# Side-chain swaps in an antibody against the Rdc5 carrier domain

The target is the carrier domain of Rdc5, a reducing polyketide synthase from Metacordyceps chlamydosporia. The binder is an antibody Fv, with heavy and light chains.

Target sequence: AAGPIITKALVSKLAKILQVPPSEIDSSRPMYRYGVDSLVAIEVRNWITKEMSANMSLMDILGAMPMEQFAVQIAKKS

Starting design: VH: QITLKESGPTLVKPTQTLTLTCTVSGFSLTSADVHWIRQPPGKALEWLGVIEVSGYTFYNAAFMSRLTITKDNSKNQVVLTMNNMDPVDTATYYCARTEYRLMRFDYWGQGTLVTVSS VL: DIQMTQSPSSLSASVGDRVTITCKASQDIYDDVAWYQQKPGKAPKLLIYDATTLQTGVPDRFSGSGYGTDFTFTISSLQPEDIATYFCQQEVSIRPTFGQGTKLEIK

Folding the sequences together gives this model.
Amino acid sequence: AAGPIITKALVSKLAKILQVPPSEIDSSRPMYRYGVDSLVAIEVRNWITKEMSANMSLMDILGAMPMEQFAVQIAKKS
Amino acid sequence: QITLKESGPTLVKPTQTLTLTCTVSGFSLTSADVHWIRQPPGKALEWLGVIEVSGYTFYNAAFMSRLTITKDNSKNQVVLTMNNMDPVDTATYYCARTEYRLMRFDYWGQGTLVTVSS
Amino acid sequence: DIQMTQSPSSLSASVGDRVTITCKASQDIYDDVAWYQQKPGKAPKLLIYDATTLQTGVPDRFSGSGYGTDFTFTISSLQPEDIATYFCQQEVSIRPTFGQGTKLEIK
């Protein structure tokens, strides 16, 4: 239930950081597909900690986990 | 005109530290990431690690205890340091670049063969 | 880690033949595969990325296809200068992994 809400928030945040329309981000793919480097990954992790009280690893952000699965992990840890 | 060139020793004794330098030209280290990749004779390519535009580094877990990558943007140099060399580390060592936020290696150095033996 | 399993390991063909090399990923990597040519004693050269897109300057006799886990690299009409080893690489995550290569020889 929380997964889809978190997915939408994640796509919106990523779109803002990357300066692309949210419609260009396919949440069934990993964030790394969209050119997320270590600096962007740190910004995303900090945002997740601040807004969702969840601690996610840089490996998860930079890895092959689809954003929809990643959002489920955020929900489990918040 | 984009080039990368590896330089350093070609023969290293077991237990010694390898230091290789990648000198780049035709692009800025502030606009592209540089990776180190090696190829043992007759074997597949092995990714060692990357130093990103920002200076952040990420290493292959199998090598991370022995591996350090640094750079000097003003000298156009990326340096690989690999401790405690062993004969199994004999390989051709390449530096290669990816454009910022891309994951494909569009330019490679010529490679340098490093032999580890007594 | 995402394993890239390439086949065949070696291949002999005649000039003008159609050559096909395959690569299988241990998990879904979408279209995030690149193909490289490595001539003896030389560094790899990028030929194809995103499964199907030719790098600038690469002849159109080279092509790629696939999505998900199964990928194919094709040379439509083999030329003498195509003697090389060919590698696939997954580009889906920060840690790239490579196929073990296919050595292509001319009969």

The site on the target includes helical residues such as Tyr32, Arg33, Ser38, Ile42, Met59 and Leu62, and loop residues such as Arg29, Pro30, Gly35, Asp37 and Ala64. Numbering is sequential along each chain and follows no antibody scheme.

All structures and outcomes are computed, not measured: each effect comes from comparing predicted interfaces. Every trial is made from the current lead and judged against it, beginning with the starting design.

## Heavy R101N + light S93L

Is the heavy R101N + light S93L variant worth pursuing for binding?

No, it is predicted to bind far worse. In the lead, heavy Arg101 of CDR-H3 rests against target Gly35, and light Ser93 of CDR-L3 against target Gly63 and Ala64. Asparagine gives up reach and charge, while leucine adds bulk beside the target's loop. The variant cannot be placed reliably, and either swap could be responsible.

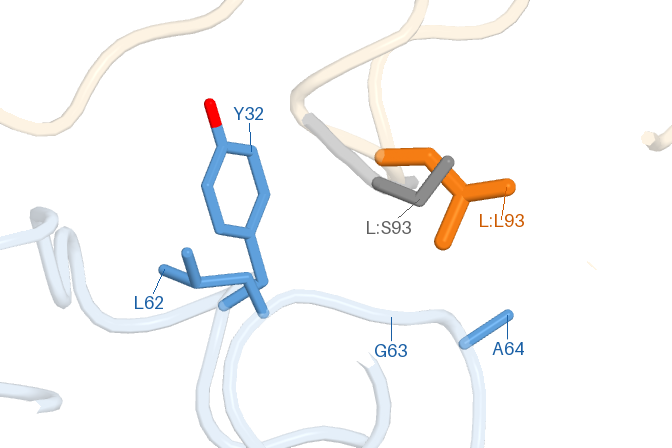
Light S93L, laid onto the earlier pose near target Tyr32, Leu62, Gly63 and Ala64, with the old side chain gray, the new one orange and target residues blue. Here and below, any dashes link polar atoms that lie close in one sampled model; the description keeps to bonds found in a majority of the models.

## Heavy E52K

What is the verdict on heavy E52K: a help, a hindrance or neither?

A large hindrance, by prediction. Heavy Glu52 of CDR-H2 hydrogen-bonds to the backbone and side chain of target Ser38. Lysine reverses the charge and cannot accept hydrogen bonds, which may explain why no convincing complex emerges.

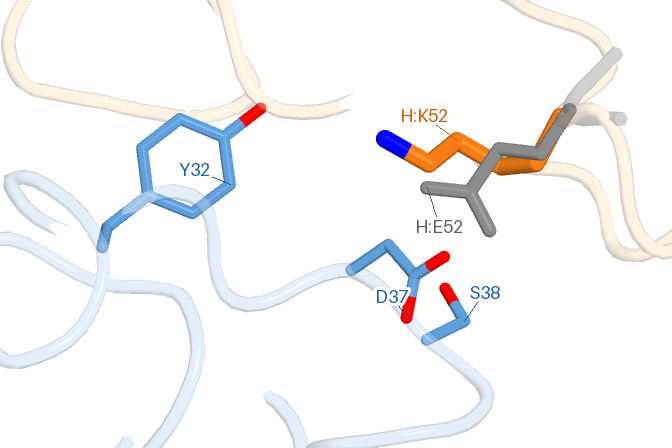
Heavy E52K, laid onto the earlier pose near target Tyr32, Asp37 and Ser38.

## Light I94L

Is binding preserved in the light I94L variant?

No, predicted binding is greatly reduced. Light Ile94 of CDR-L3 nestles against target Tyr32 and Leu62, and its backbone hydrogen-bonds to that of Leu62. Leucine is just as large and similarly hydrophobic, yet leaves the docking uncertain. Isoleucine's branching next to the backbone may matter for the fit.

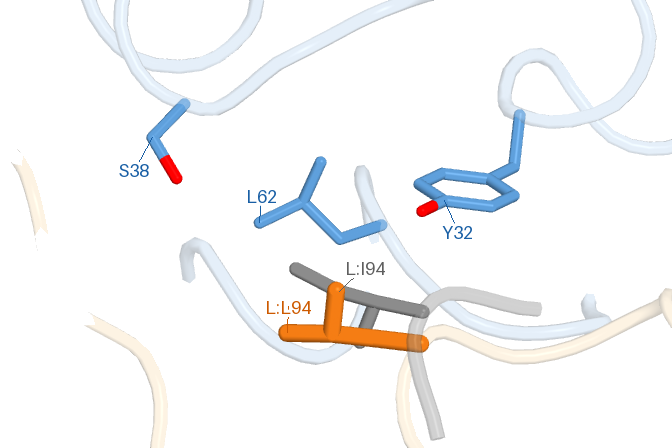
Light I94L, laid onto the earlier pose near target Tyr32, Ser38 and Leu62.

## Light Y30T

Does light Y30T reduce the binder's hold on the target?

Yes, the modelled hold is much weaker. Light Tyr30 of CDR-L1 lies across target Arg29 and Pro30 and hydrogen-bonds to the backbone of target Ser28. Threonine keeps a hydroxyl but is probably too small to replace the ring's broad face. Its own contacts remain unresolved.

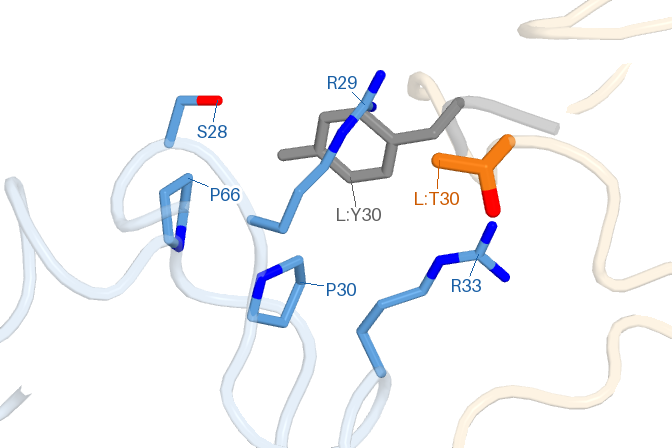
Light Y30T with target Ser28, Arg29, Pro30, Arg33 and Pro66.

## Heavy Y56L + light S93L

How does heavy Y56L + light S93L look for binding?

Poor; computed binding deteriorates sharply. Heavy Tyr56 of CDR-H2 leans on target Ser38 and Ile42 in the lead. One leucine removes that ring, and the other may crowd target Gly63 and Ala64. No dependable structure results, and the effects cannot be separated.

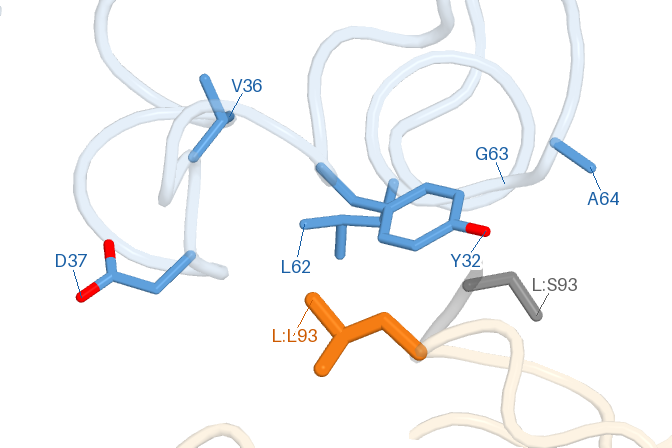
Light S93L with target Tyr32, Leu62, Gly63 and Ala64.

## Heavy R101Q

Is heavy R101Q worth pursuing for binding?

No, it is expected to bind far worse. Glutamine is polar, but shorter than the arginine that meets target Gly35, and uncharged. The variant finds no clear placement, suggesting that polarity alone is not enough here.

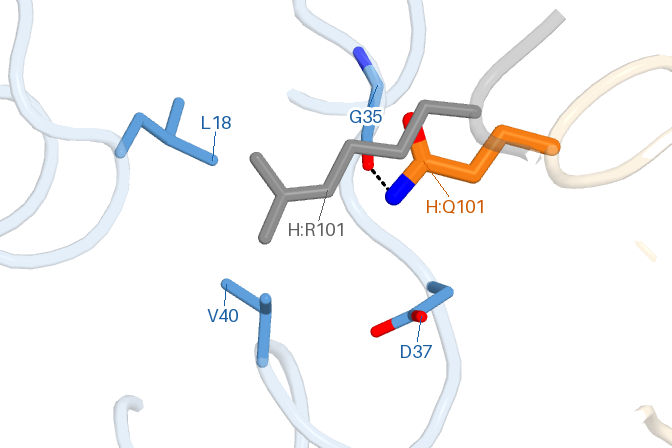
Heavy R101Q with target Leu18, Gly35, Asp37 and Val40.

## Heavy Y56H

Is heavy Y56H a help, a hindrance or neither?

A severe hindrance to predicted binding. Histidine keeps an aromatic ring where tyrosine covers target Ser38 and Ile42, but the complex becomes poorly defined. A smaller, more polar ring probably covers this partly hydrophobic helix surface less well.

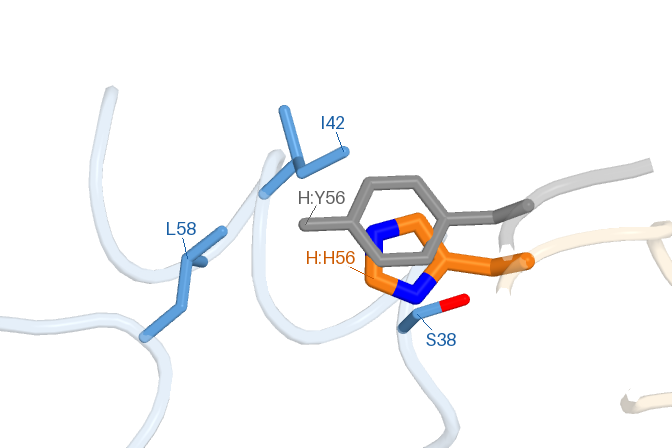
Heavy Y56H with target Ser38, Ile42 and Leu58.

## Light D32E + light V92W

Is binding preserved with light D32E + light V92W?

No, it falls steeply in the prediction. Light Asp32 of CDR-L1 forms a salt bridge with target Arg33, and light Val92 of CDR-L3 touches target Pro30. The longer glutamate might misplace the charge, or tryptophan might be too bulky. Neither is tested alone, and the new contacts are too uncertain to interpret.

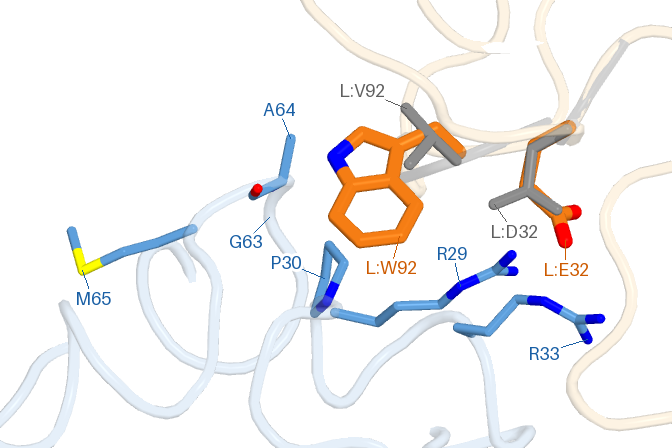
Light D32E + light V92W, laid onto the earlier pose near target Arg29, Pro30, Arg33 and Ala64.

## Heavy R101I

Does heavy R101I loosen the hold on the target?

Yes, the computed hold is greatly reduced. A branched hydrocarbon replaces the arginine beside target Gly35, and the antibody has no settled position. Added hydrophobicity apparently cannot make up for lost length or charge.

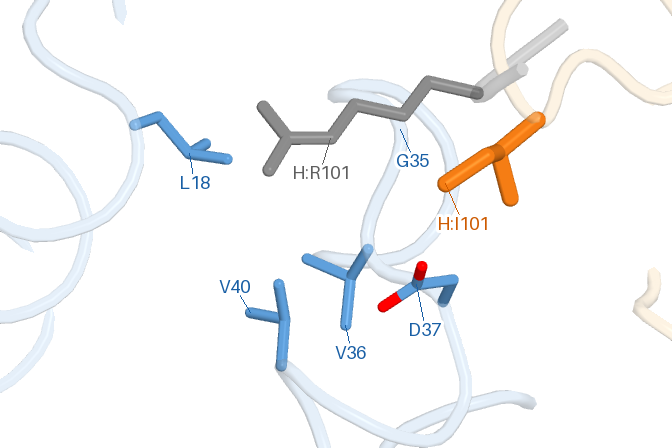
Heavy R101I, laid onto the earlier pose near target Leu18, Gly35, Val36 and Asp37.

## Heavy R101V

How does heavy R101V look for binding?

Poor; predicted binding is far worse. Valine offers even less reach toward target Gly35 and gives no trustworthy arrangement. Like asparagine, glutamine and isoleucine, it is both shorter than arginine and neutral, so these trials cannot tell length from charge.

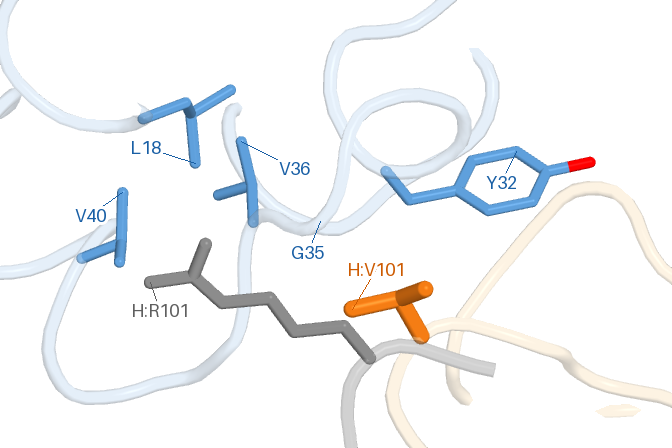
Heavy R101V with target Leu18, Tyr32, Gly35, Val36 and Val40.

## Light I94F

Is the light I94F variant worth pursuing?

No, its modelled binding is far weaker. Phenylalanine brings a rigid ring to the spot where isoleucine meets target Tyr32 and Leu62, and the docking becomes doubtful. Together with the leucine result, this suggests that the position demands a particular shape as well as hydrophobicity.

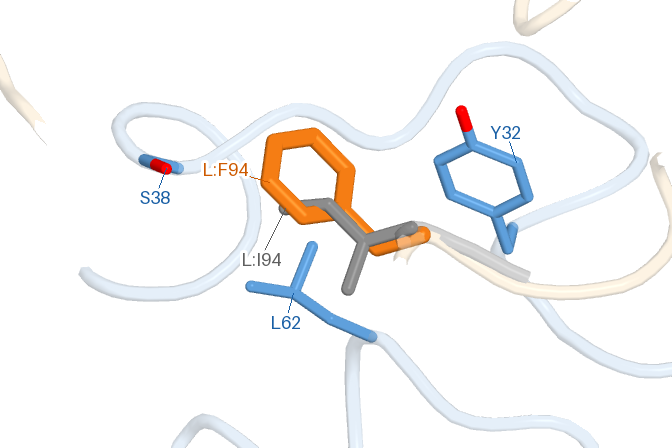
Light I94F with target Tyr32, Ser38 and Leu62.

## Light P96R

What is the verdict on light P96R: a help, a hindrance or neither?

A large help to predicted binding, and this variant becomes the current lead. Light Pro96 of CDR-L3 makes no consistent contact with the target. Arginine reaches target Tyr32, lying against it and hydrogen-bonding to it, as suits a long side chain with a flat, polar tip.

Elsewhere, heavy Tyr56 gains contact with target Leu39, and heavy Arg101 hydrogen-bonds to the backbone of target Leu18. These gains seem to outweigh the apparent costs: light Tyr30 loses its bond to target Ser28, and heavy Glu52 comes close to the likewise negative target Asp37.

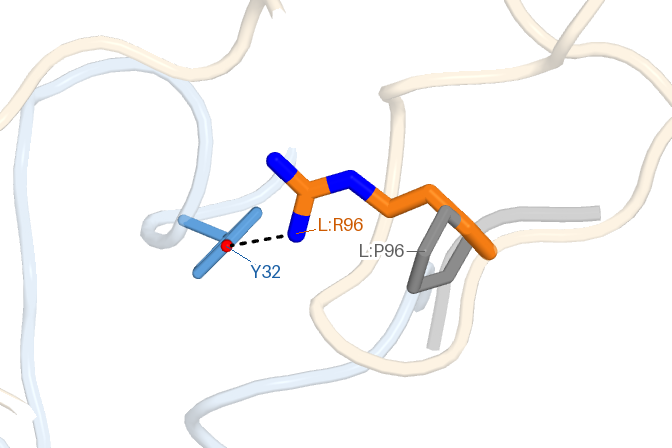
Light P96R with target Tyr32.

## Heavy F58Y

Is binding preserved in the heavy F58Y variant?

Yes, it is essentially preserved in the prediction, and the lead keeps phenylalanine. Heavy Phe58 of CDR-H2 touches target Met59 and Leu62. Tyrosine retains the Leu62 contact, but both it and light Ile94 lose touch with Met59. The ring against Leu62 may be what matters, with the hydroxyl adding no net benefit.

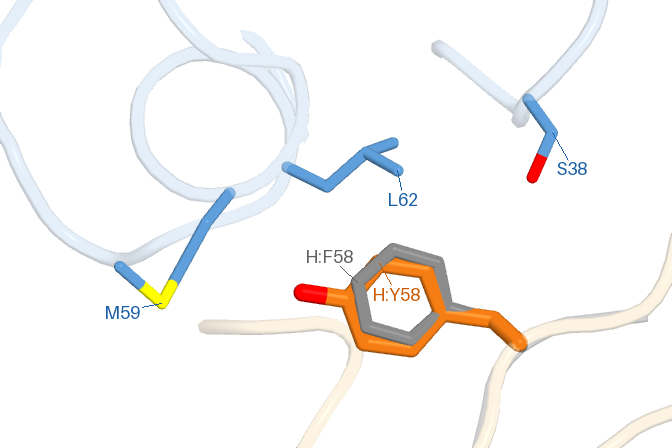
Heavy F58Y with target Ser38, Met59 and Leu62.

## Heavy M103L + light S93E

Does heavy M103L + light S93E reduce the hold on the target?

No, the predicted hold becomes firmer, and both swaps join light P96R in the current lead. Heavy Met103 of CDR-H3 contacts target Tyr32, whereas leucine also meets target Arg33. Light Glu93 keeps serine's contacts with target Gly63 and Ala64 and extends to Met59. Meanwhile, light Val92 parts from target Pro30.

Broader packing may explain the gain, but neither swap can be credited alone.

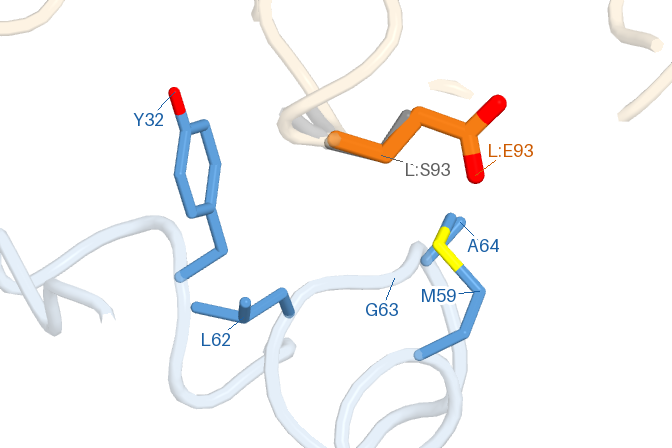
Light S93E with target Tyr32, Met59, Leu62, Gly63 and Ala64.

## Heavy E52Q

How does heavy E52Q look for binding?

Poor; computed binding deteriorates greatly, so glutamate stays. Heavy Glu52 sits against target Asp37 and Ser38. Glutamine loses that close packing but removes the like-charge pairing and keeps the hydrogen bonds to Ser38. In addition, heavy Ser54 hydrogen-bonds to target Ser38, heavy Phe58 touches the same serine, and heavy Tyr100 hydrogen-bonds to target Asp37.

These mostly favorable-looking changes do not explain the drop. Removing an apparent repulsion need not improve a design.

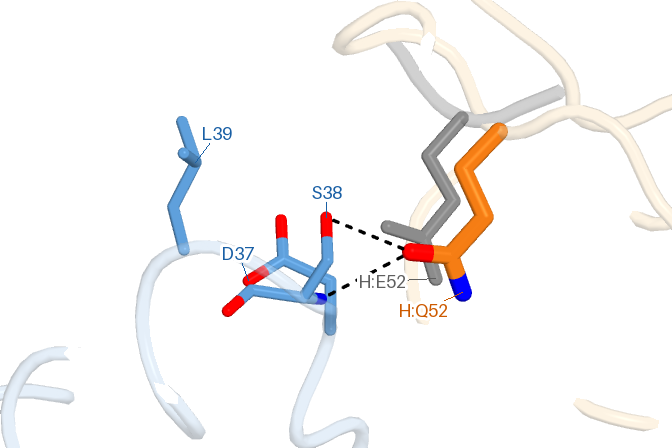
Heavy E52Q with target Asp37, Ser38 and Leu39.

## Light Y30S + light E93P

Is light Y30S + light E93P worth pursuing for binding?

No, it is predicted to bind far worse, and the lead stands. Serine removes the ring lying on target Arg29 and Pro30. Proline replaces the glutamate touching target Met59, Gly63 and Ala64, and may distort CDR-L3. No reliable complex is found. The Y30T result suggests that losing the ring could suffice, leaving proline's effect unknown.

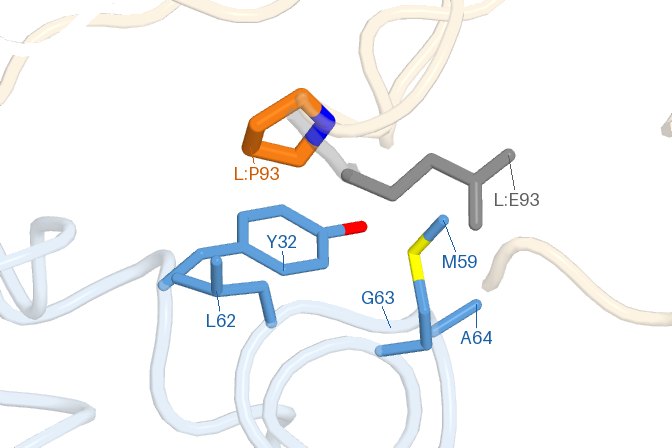
Light E93P with target Tyr32, Met59, Leu62, Gly63 and Ala64.

## The resulting design

The best design in the series carries heavy M103L + light S93E + light P96R. Its interface is confidently modelled, and its predicted binding is far better than the start's.

Final sequence: VH: QITLKESGPTLVKPTQTLTLTCTVSGFSLTSADVHWIRQPPGKALEWLGVIEVSGYTFYNAAFMSRLTITKDNSKNQVVLTMNNMDPVDTATYYCARTEYRLLRFDYWGQGTLVTVSS VL: DIQMTQSPSSLSASVGDRVTITCKASQDIYDDVAWYQQKPGKAPKLLIYDATTLQTGVPDRFSGSGYGTDFTFTISSLQPEDIATYFCQQEVEIRRTFGQGTKLEIK

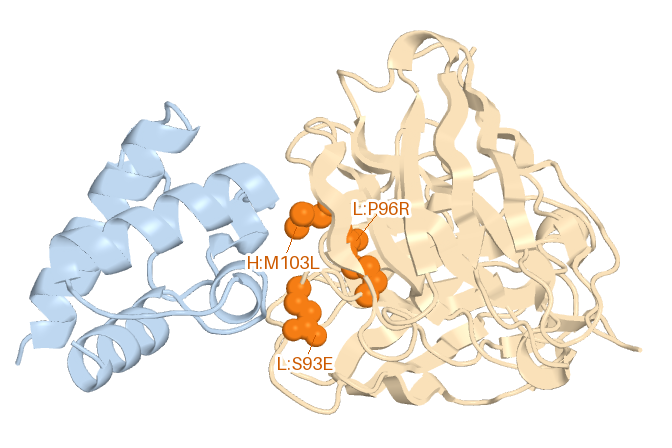
The whole final complex, with the target pale blue, the binder pale orange and side chains that differ from the start as orange spheres.

## What this target wants from a binder

The predictions favor surrounding target Tyr32 with a long hydrogen-bonding arginine at light 96, isoleucine at light 94 and a hydrophobic side chain at heavy 103. Leucine at heavy 103 and glutamate at light 93 are favored as a pair.

Around target Ser38, they favor glutamate at heavy 52 for hydrogen bonding and tyrosine at heavy 56 to cover the helix. Heavy 101 calls for arginine, which reaches target Leu18 and Gly35. Heavy 58 accepts phenylalanine or tyrosine against target Leu62.

Target Arg29 and Pro30 appear to want a broad ring at light 30. Light Asp31, Asp32 and Asp50 form salt bridges with the target's Arg29 and Arg33 patch, though none is tested alone.

The swaps to avoid, by these predictions, are shorter neutral residues at heavy 101, loss of the acid at heavy 52, smaller replacements for light Tyr30 or heavy Tyr56, and differently shaped hydrophobic residues at light 94, even one as similar as leucine.